# An antibody Fv against an Acidobacteriota DUF5666 domain

## The starting complex

The starting design is an antibody Fv, with both chains resting on a DUF5666 domain-containing protein from Acidobacteriota. Every structure and binding outcome here comes from computation, and nothing has been measured.

Target: MVPIVVDTAVPIVVNAIKPKPKPNGVVKFEGLVLNSNTAQITARAKGNDMTIQTFSLSPEASAKMQQIVDKGGYQYGDKVTIYYDPATMRAIKFKGKPSKPI

Starting Fv: VH: EVQLQQSGPELVKPGASVKISCKASGYTFTNYGMNWMKQSPEKSLEWIGEILPQIGSTTDNQKFKAKATLTVDKSSSTAYMQLKSLTSEDSAVYYCARNNFQYWGQGTSVTVSS VL: DIVLTQSPASLAVSLGQRATISCRASESLSGDRSSAIQWYQQKPGQPPKVLIYAASRLKSGVPARFSGSGSGTDFSLNIHPVEEDDIAMYFCQQMLNFKYTFGGGTKLEIK

In silico complex, binder last:
Amino acid sequence: MVPIVVDTAVPIVVNAIKPKPKPNGVVKFEGLVLNSNTAQITARAKGNDMTIQTFSLSPEASAKMQQIVDKGGYQYGDKVTIYYDPATMRAIKFKGKPSKPI
Amino acid sequence: EVQLQQSGPELVKPGASVKISCKASGYTFTNYGMNWMKQSPEKSLEWIGEILPQIGSTTDNQKFKAKATLTVDKSSSTAYMQLKSLTSEDSAVYYCARNNFQYWGQGTSVTVSS
Amino acid sequence: DIVLTQSPASLAVSLGQRATISCRASESLSGDRSSAIQWYQQKPGQPPKVLIYAASRLKSGVPARFSGSGSGTDFSLNIHPVEEDDIAMYFCQQMLNFKYTFGGGTKLEIK
Repeated sequence: MVPIVVDTAVPIVVNAIKPKPKPNGVVKFEGLVLNSNTAQITARAKGNDMTIQTFSLSPEASAKMQQIVDKGGYQYGDKVTIYYDPATMRAIKFKGKPSKPI
Repeated sequence: EVQLQQSGPELVKPGASVKISCKASGYTFTNYGMNWMKQSPEKSLEWIGEILPQIGSTTDNQKFKAKATLTVDKSSSTAYMQLKSLTSEDSAVYYCARNNFQYWGQGTSVTVSS
Repeated sequence: DIVLTQSPASLAVSLGQRATISCRASESLSGDRSSAIQWYQQKPGQPPKVLIYAASRLKSGVPARFSGSGSGTDFSLNIHPVEEDDIAMYFCQQMLNFKYTFGGGTKLEIK
């Protein structure tokens, strides 16, 4: 049982999943949403239950998140792909269709 | 529609405990975090903590860690907050709110008087 | 914890004029961290509702006479023109690290 402790970019458990680098230093993270709001996303890495990461949202990503929240928001376990700057843990953008409410 | 229905007002004596409920309907309870807030008579808001019902884990405001305990009952889709060792400083309206604060309960008034 | 200090605590404004509410953060929320700032309206007997997210972005369905601005430590909510329906309490909130804090609130009244 991994608690979701809100802390600045400190994962509870780090494991062997290697992010694939992209041009300009942006990295891709594929995972399942644990919690989200218009400022941050916390997600569990796909394929590795031990890796949980929290990403801050750029203003553009935050605007997209607000649109998602207006329609019910992400649910626990929804699939998400996060494109982030590893120096800051800032999500530049993200993708993933939220589950429909009920 | 999403609804959060809180338990009714509480009038209690100092030193007692109270347990406030927040029953969720209109959505899958375990898929969203639940927050608790205190609003004192001066109208200031304080976040108490968040519980993730799927796994029962909490993130707490340190100020309230000794005061409040957050739990859930998945089978009844109900979140609970227990406040213990009540004093007059605990007299307030308490709210539950689903994560992202788009849906709030109606509030529960707690009055602690001798 | 990030402390948010709102001012003024109370504000009386004539209909049609501008109301400005300040929120000062105890540490800098520069760059993407400003996305953590939200503004709420709370009418009597009701829970708060979101007006502005990410410091400056208007939530869908909120009238355009509301606006938010700021960065670093200083953030503002602006209401122009003020209408009778705007009589309420207003709060700023920060959402970093899922450890939410609120400003002390500002009561808006009509002169």

Binder residues carry H: or L: for the heavy or light chain, and target residues have no prefix. Numbering is sequential along each chain and follows no antibody scheme.

CDR-H1 and CDR-H2 meet the target's G72–Y76 loop, while CDR-H3 and CDR-L3 converge on the stretch from N35 to Q40. CDR-L2 and the framework residue L:Y53 lie along the P59–D70 helical segment, and L:D32 in CDR-L1 forms a salt bridge with R90. Each mutant is built on the incumbent, the best design so far, and compared with it.

## CDR-H2 and the light-chain edges

The first mutation is H:Q54R, at a CDR-H2 glutamine that leans against Y76. Against the target, this form is predicted to perform far worse than the incumbent. The model cannot place the mutant reliably, so there are no new contacts to interpret. Arginine often pairs well with an aromatic ring, but the longer, charged side chain may be hard to accommodate in these surroundings.

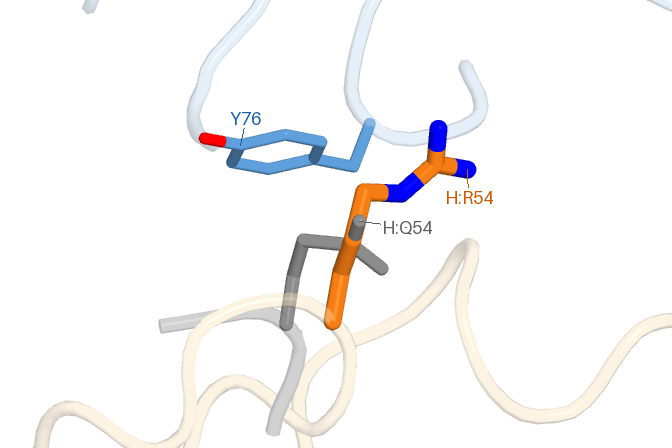
H:Q54R beside Y76, with the old side chain in gray, the new one in orange and the target in blue. Each close-up shows one of several predicted models, with close polar atoms joined by dashes; some don't hold up in repeat predictions, and the text doesn't count them.

L:S34P changes a CDR-L1 serine that has no persistent contact with the target. After this mutation, the binder is expected to hold on more loosely than the incumbent does. No trustworthy binding mode emerges. Proline restricts the backbone and removes its amide hydrogen, which could disturb the neighbors L:D32 and L:S35, both of which do reach the target.

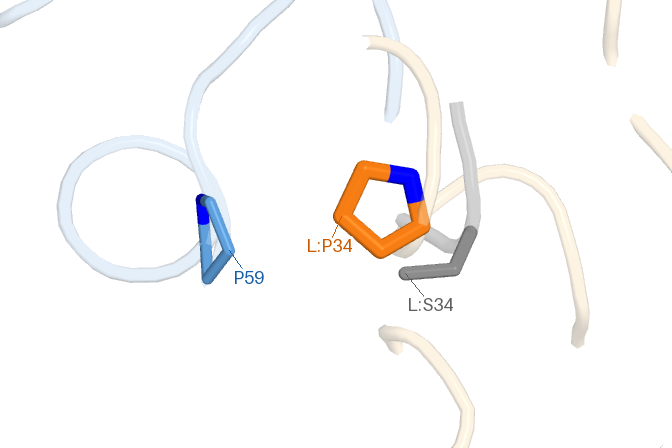
L:S34P near P59, superimposed on the incumbent's pose.

H:L52I swaps a CDR-H2 leucine that only grazes L34 and N35 for its isomer. Relative to the incumbent, it seems to leave predicted complex formation about the same. The isoleucine settles against Y76, while the hydrogen bond from L:S35 to the L57 backbone disappears. The gain and loss may offset each other, and the leucine stays.

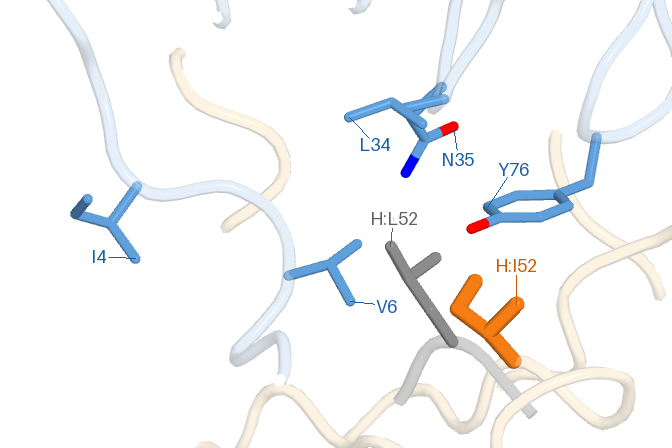
H:L52I among I4, V6, L34, N35 and Y76.

L:S60D puts an acid in CDR-L2, where the serine just brushes D70. From what the model says, it likely has little effect on binding. The aspartate ends up near the like charge of D70, but perhaps water screens the repulsion at such a marginal contact. It is not kept.

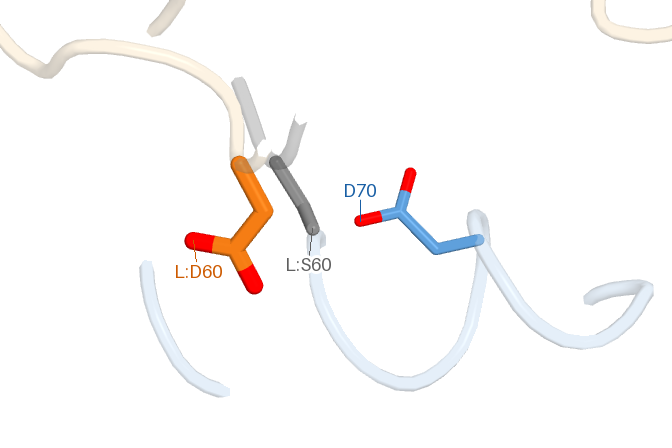
L:S60D and the target's D70.

L:K99M replaces a CDR-L3 lysine that does not consistently reach the target. This form is computed to perform on a par with the incumbent. Methionine finds no lasting partner either, suggesting that charge matters little here. The starting design remains the incumbent.

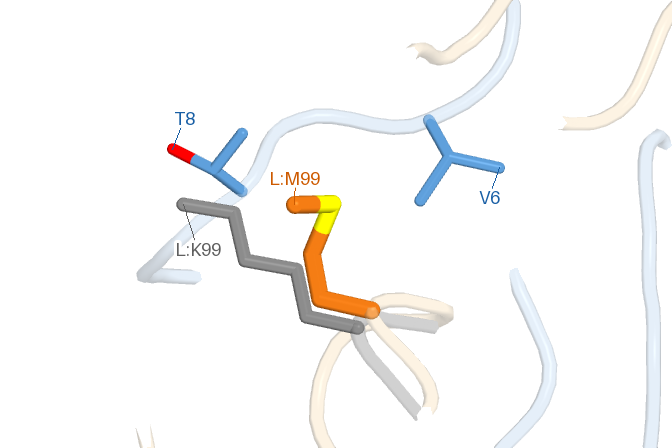
L:K99M with V6 and T8.

## The heavy chain along G72–Y76

H:N31G + H:Q54R combines the arginine with a glycine in CDR-H1. H:N31 lies against Q75, hydrogen bonds to it, and pairs its backbone with that of Y76, the residue H:Q54 touches. With both mutations, the binder is predicted to hold the target more tightly, and this mutant becomes the incumbent.

Glycine gives up the Q75 contacts but keeps the backbone pairing. H:R54 rests against Y76 and hydrogen bonds to its backbone, H:L52 joins it at Y76, and H:T28 gains backbone hydrogen bonding with P101. Hydrogen bonds are lost from H:N99 to N35, L:S35 to L57, and L:Q38 to T38. Since the arginine alone fares so poorly, its effect evidently depends on H:31, where removing the side chain may let both loops settle around Y76. Glycine is not tested alone, so we cannot say how much the arginine adds.

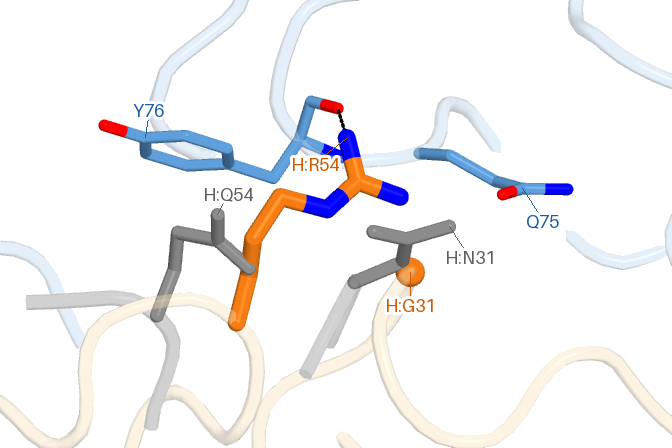
H:N31G + H:Q54R with Q75 and Y76.

H:Y32N removes the CDR-H1 ring that lies against Q75. Relative to the new incumbent, it seems to disfavor complex formation in the model. The asparagine only skims G72, G73 and Y74, and the Fv moves on the target. CDR-H3 picks up hydrogen bonds to the backbone of V69, S36 and T38, but H:T28 lets go of P101 and H:G31 of Y76. The tyrosine probably helps hold CDR-H1 in register.

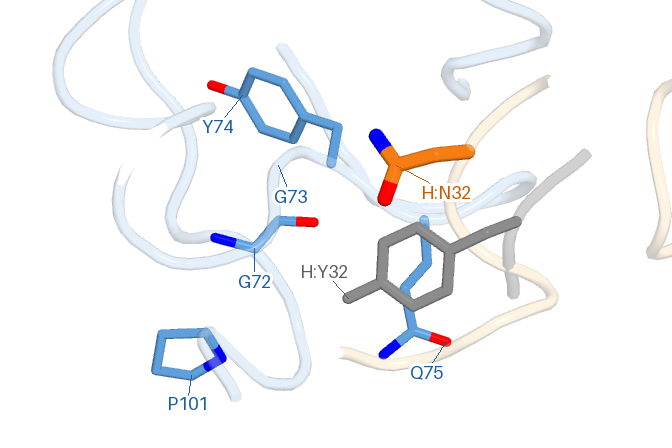
H:Y32N with G72, G73, Y74, Q75 and P101.

H:G31L puts a branched hydrophobic side chain on the residue whose backbone pairs with Y76. The prediction is that it likely diminishes binding severely. The model offers no dependable complex. Crowding is a plausible cause: asparagine fits here alongside H:Q54, but there may be little room once H:R54 is present.

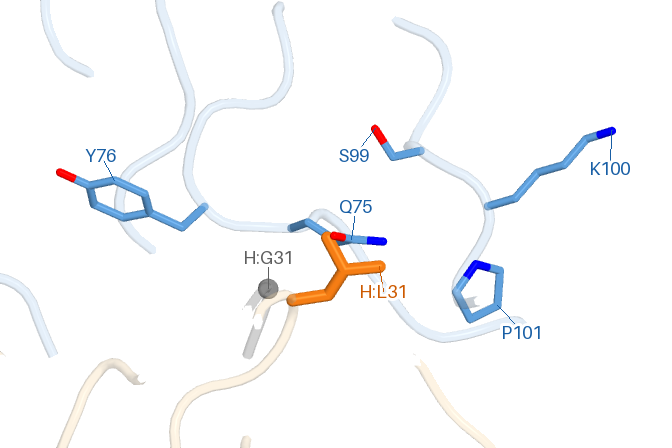
H:G31L near Q75, Y76 and S99–P101, superimposed on the incumbent's pose.

H:N99R lengthens a CDR-H3 residue that now only lightly contacts N35 and S36. Against the target, this form is expected to perform about as well as the incumbent. The arginine reaches the Y74 backbone and makes a hydrogen bond, which may only repay the cost of ordering and desolvating a long, charged side chain. It is not carried forward.

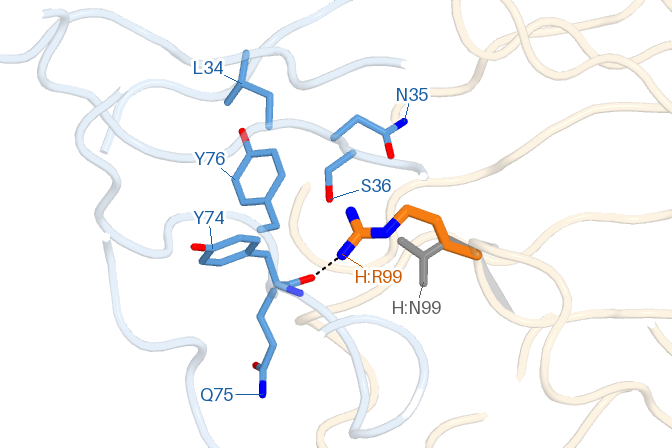
H:N99R with L34–S36 and Y74–Y76.

## CDR-L1, CDR-L3 and CDR-H1

L:S35L changes a CDR-L1 serine that, in the incumbent, sits against A39 and hydrogen bonds through its backbone to T38. After this mutation, the binder is predicted to hold on far more tightly, and the mutant takes over as incumbent.

Leucine keeps the same contacts, so its own partners do not explain the size of the gain. Nearby, L:Y53 now meets V69, and L:R57 lies against S62 and hydrogen bonds to it, while L:D32 loses touch with L57. My inference is that the larger nonpolar side chain fills space beside A39 and helps seat the light chain on the helix.

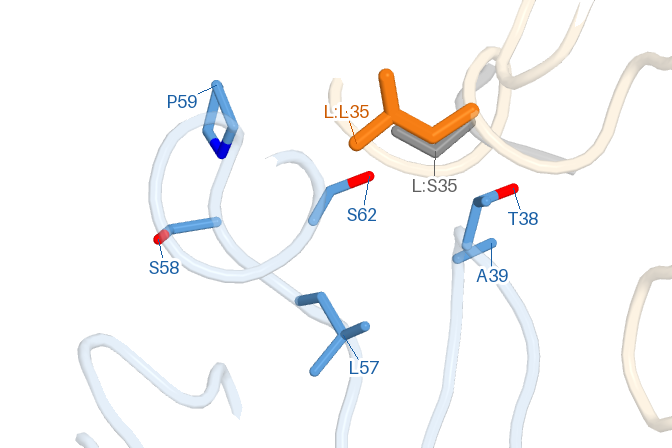
L:S35L among T38, A39, L57, S58, P59 and S62.

H:G31N + L:L96P restores the asparagine at the backbone link to Y76 and puts proline in CDR-L3, where leucine makes only a glancing contact with Q40. Relative to the incumbent, the pair seems to strongly disfavor the modelled complex. No reliable placement is found. It recreates the H:N31 and H:R54 combination of the first mutant, but proline could also distort CDR-L3, so the blame cannot be assigned.

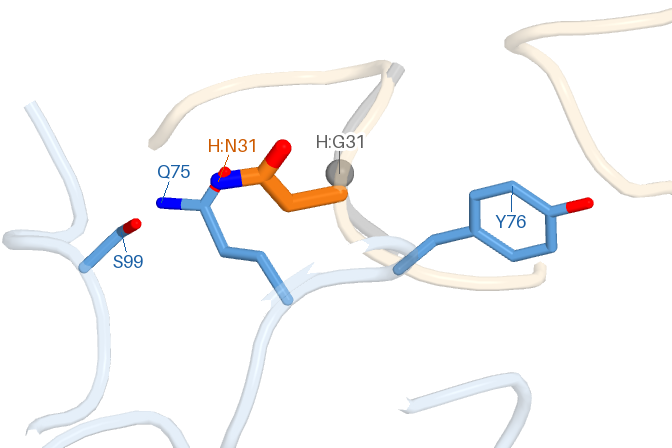
H:G31N near Q75, Y76 and S99, superimposed on the incumbent's pose.

H:G31D + H:Y32W enlarges both the glycine paired with Y76 and the tyrosine against Q75. From what the model says, this likely diminishes binding by a large margin. Both new side chains contact Q75 and the backbone pairing with Y76 survives, but the Fv is displaced. H:N99 regains its hydrogen bond to N35, while H:T28 loses its backbone pairing with P101, H:R54 its hydrogen bond to Y76, and H:I55 its contact with Y76. The added bulk may push the heavy chain out of position, though neither mutation is isolated.

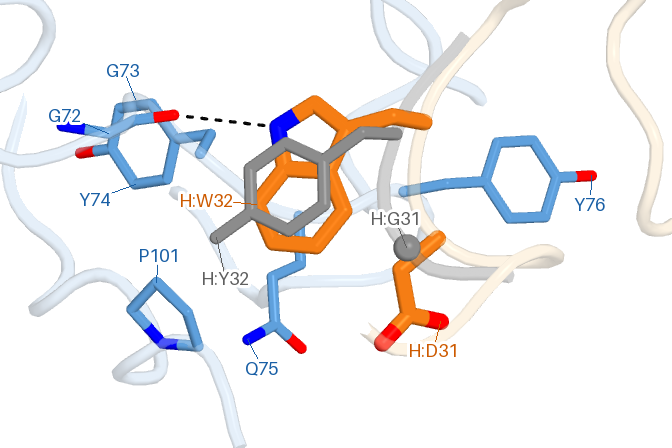
H:G31D + H:Y32W with G72–Y76 and P101.

## The light chain at Q40 and R90

L:N97R replaces a CDR-L3 asparagine that hydrogen bonds to Q40 through both backbone and side chain. This form is predicted to perform far worse than the incumbent. Its position on the target is left unresolved. A short amide suits close pairing with glutamine, and arginine probably overshoots that geometry.

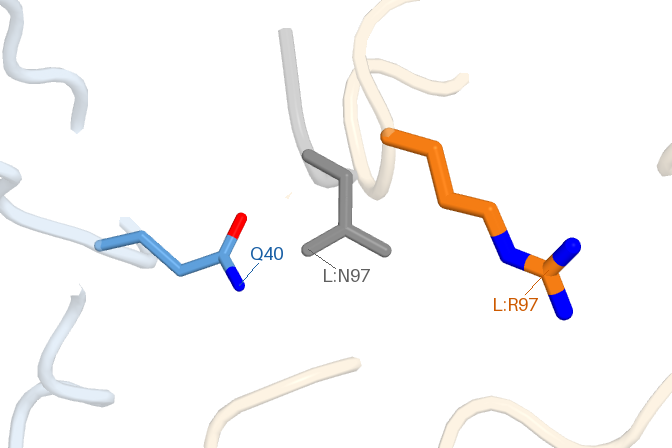
L:N97R beside Q40, superimposed on the incumbent's pose.

H:T59V + L:D32N alters a CDR-H2 threonine with no regular target partner and neutralizes the aspartate that bridges to R90. After these mutations, the binder is expected to hold on far more loosely than the incumbent does. The model settles on no credible arrangement. Losing the salt bridge is the obvious suspect, but an indirect effect of the valine cannot be excluded.

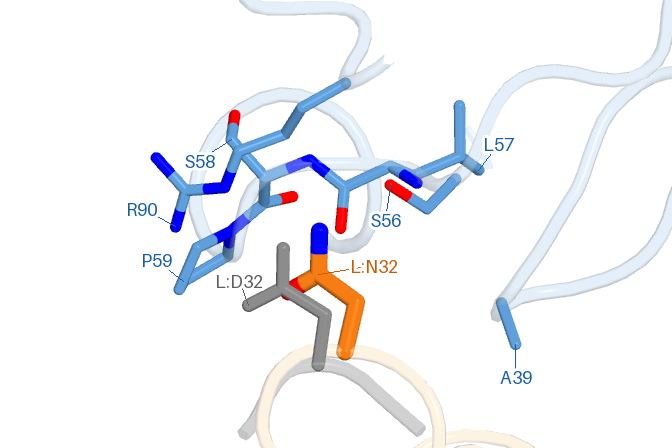
L:D32N with A39, S56–P59 and R90, superimposed on the incumbent's pose.

L:D32E + L:F98L lengthens the acid facing R90 and removes the CDR-L3 ring that covers N35, S36, N37 and Q40. Relative to the incumbent, the pair seems to weigh heavily against complex formation in the prediction. Again the binding mode is uncertain. Glutamate keeps the charge but may misplace it, and leucine lacks the flat face that spreads across those strand residues. Either could be responsible.

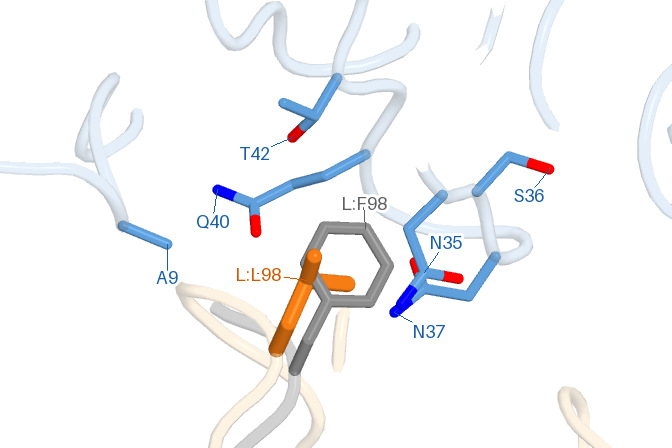
L:F98L with A9, N35, S36, N37, Q40 and T42, superimposed on the incumbent's pose.

## What this target wants

The best design overall carries H:N31G + H:Q54R + L:S35L. It is predicted to bind far better than the start, with a confidently modelled interface.

Final Fv: VH: EVQLQQSGPELVKPGASVKISCKASGYTFTGYGMNWMKQSPEKSLEWIGEILPRIGSTTDNQKFKAKATLTVDKSSSTAYMQLKSLTSEDSAVYYCARNNFQYWGQGTSVTVSS VL: DIVLTQSPASLAVSLGQRATISCRASESLSGDRSLAIQWYQQKPGQPPKVLIYAASRLKSGVPARFSGSGSGTDFSLNIHPVEEDDIAMYFCQQMLNFKYTFGGGTKLEIK

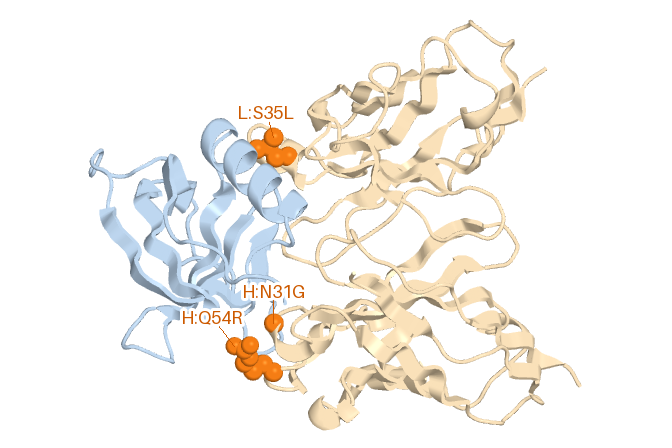
The final complex, with the target in pale blue, the binder in pale orange and the side chains that differ from the start as orange spheres.

Around Q75 and Y76, the predictions favor a close backbone fit: glycine at H:31 together with arginine at H:54, and tyrosine at H:32 against Q75. H:L52 and H:I55 add nonpolar contact with Y76, and H:T28 pairs with P101.

Along N35–Q40, they favor leucine at L:35 beside A39 and a short amide at L:97 for Q40. They also support keeping the ring at L:98 and the aspartate at L:32 opposite R90, though those change only in double mutants. H:E50, H:R98, H:N100, H:Q102, L:Y53, L:R57 and L:M95 complete the modelled interface but remain untested.

The predictions argue against a side chain at H:31 alongside H:R54, asparagine at H:32, arginine at L:97, and proline at L:34. The substitutions tried at H:52, H:99, L:60 and L:99 make little computed difference, even where they add a contact.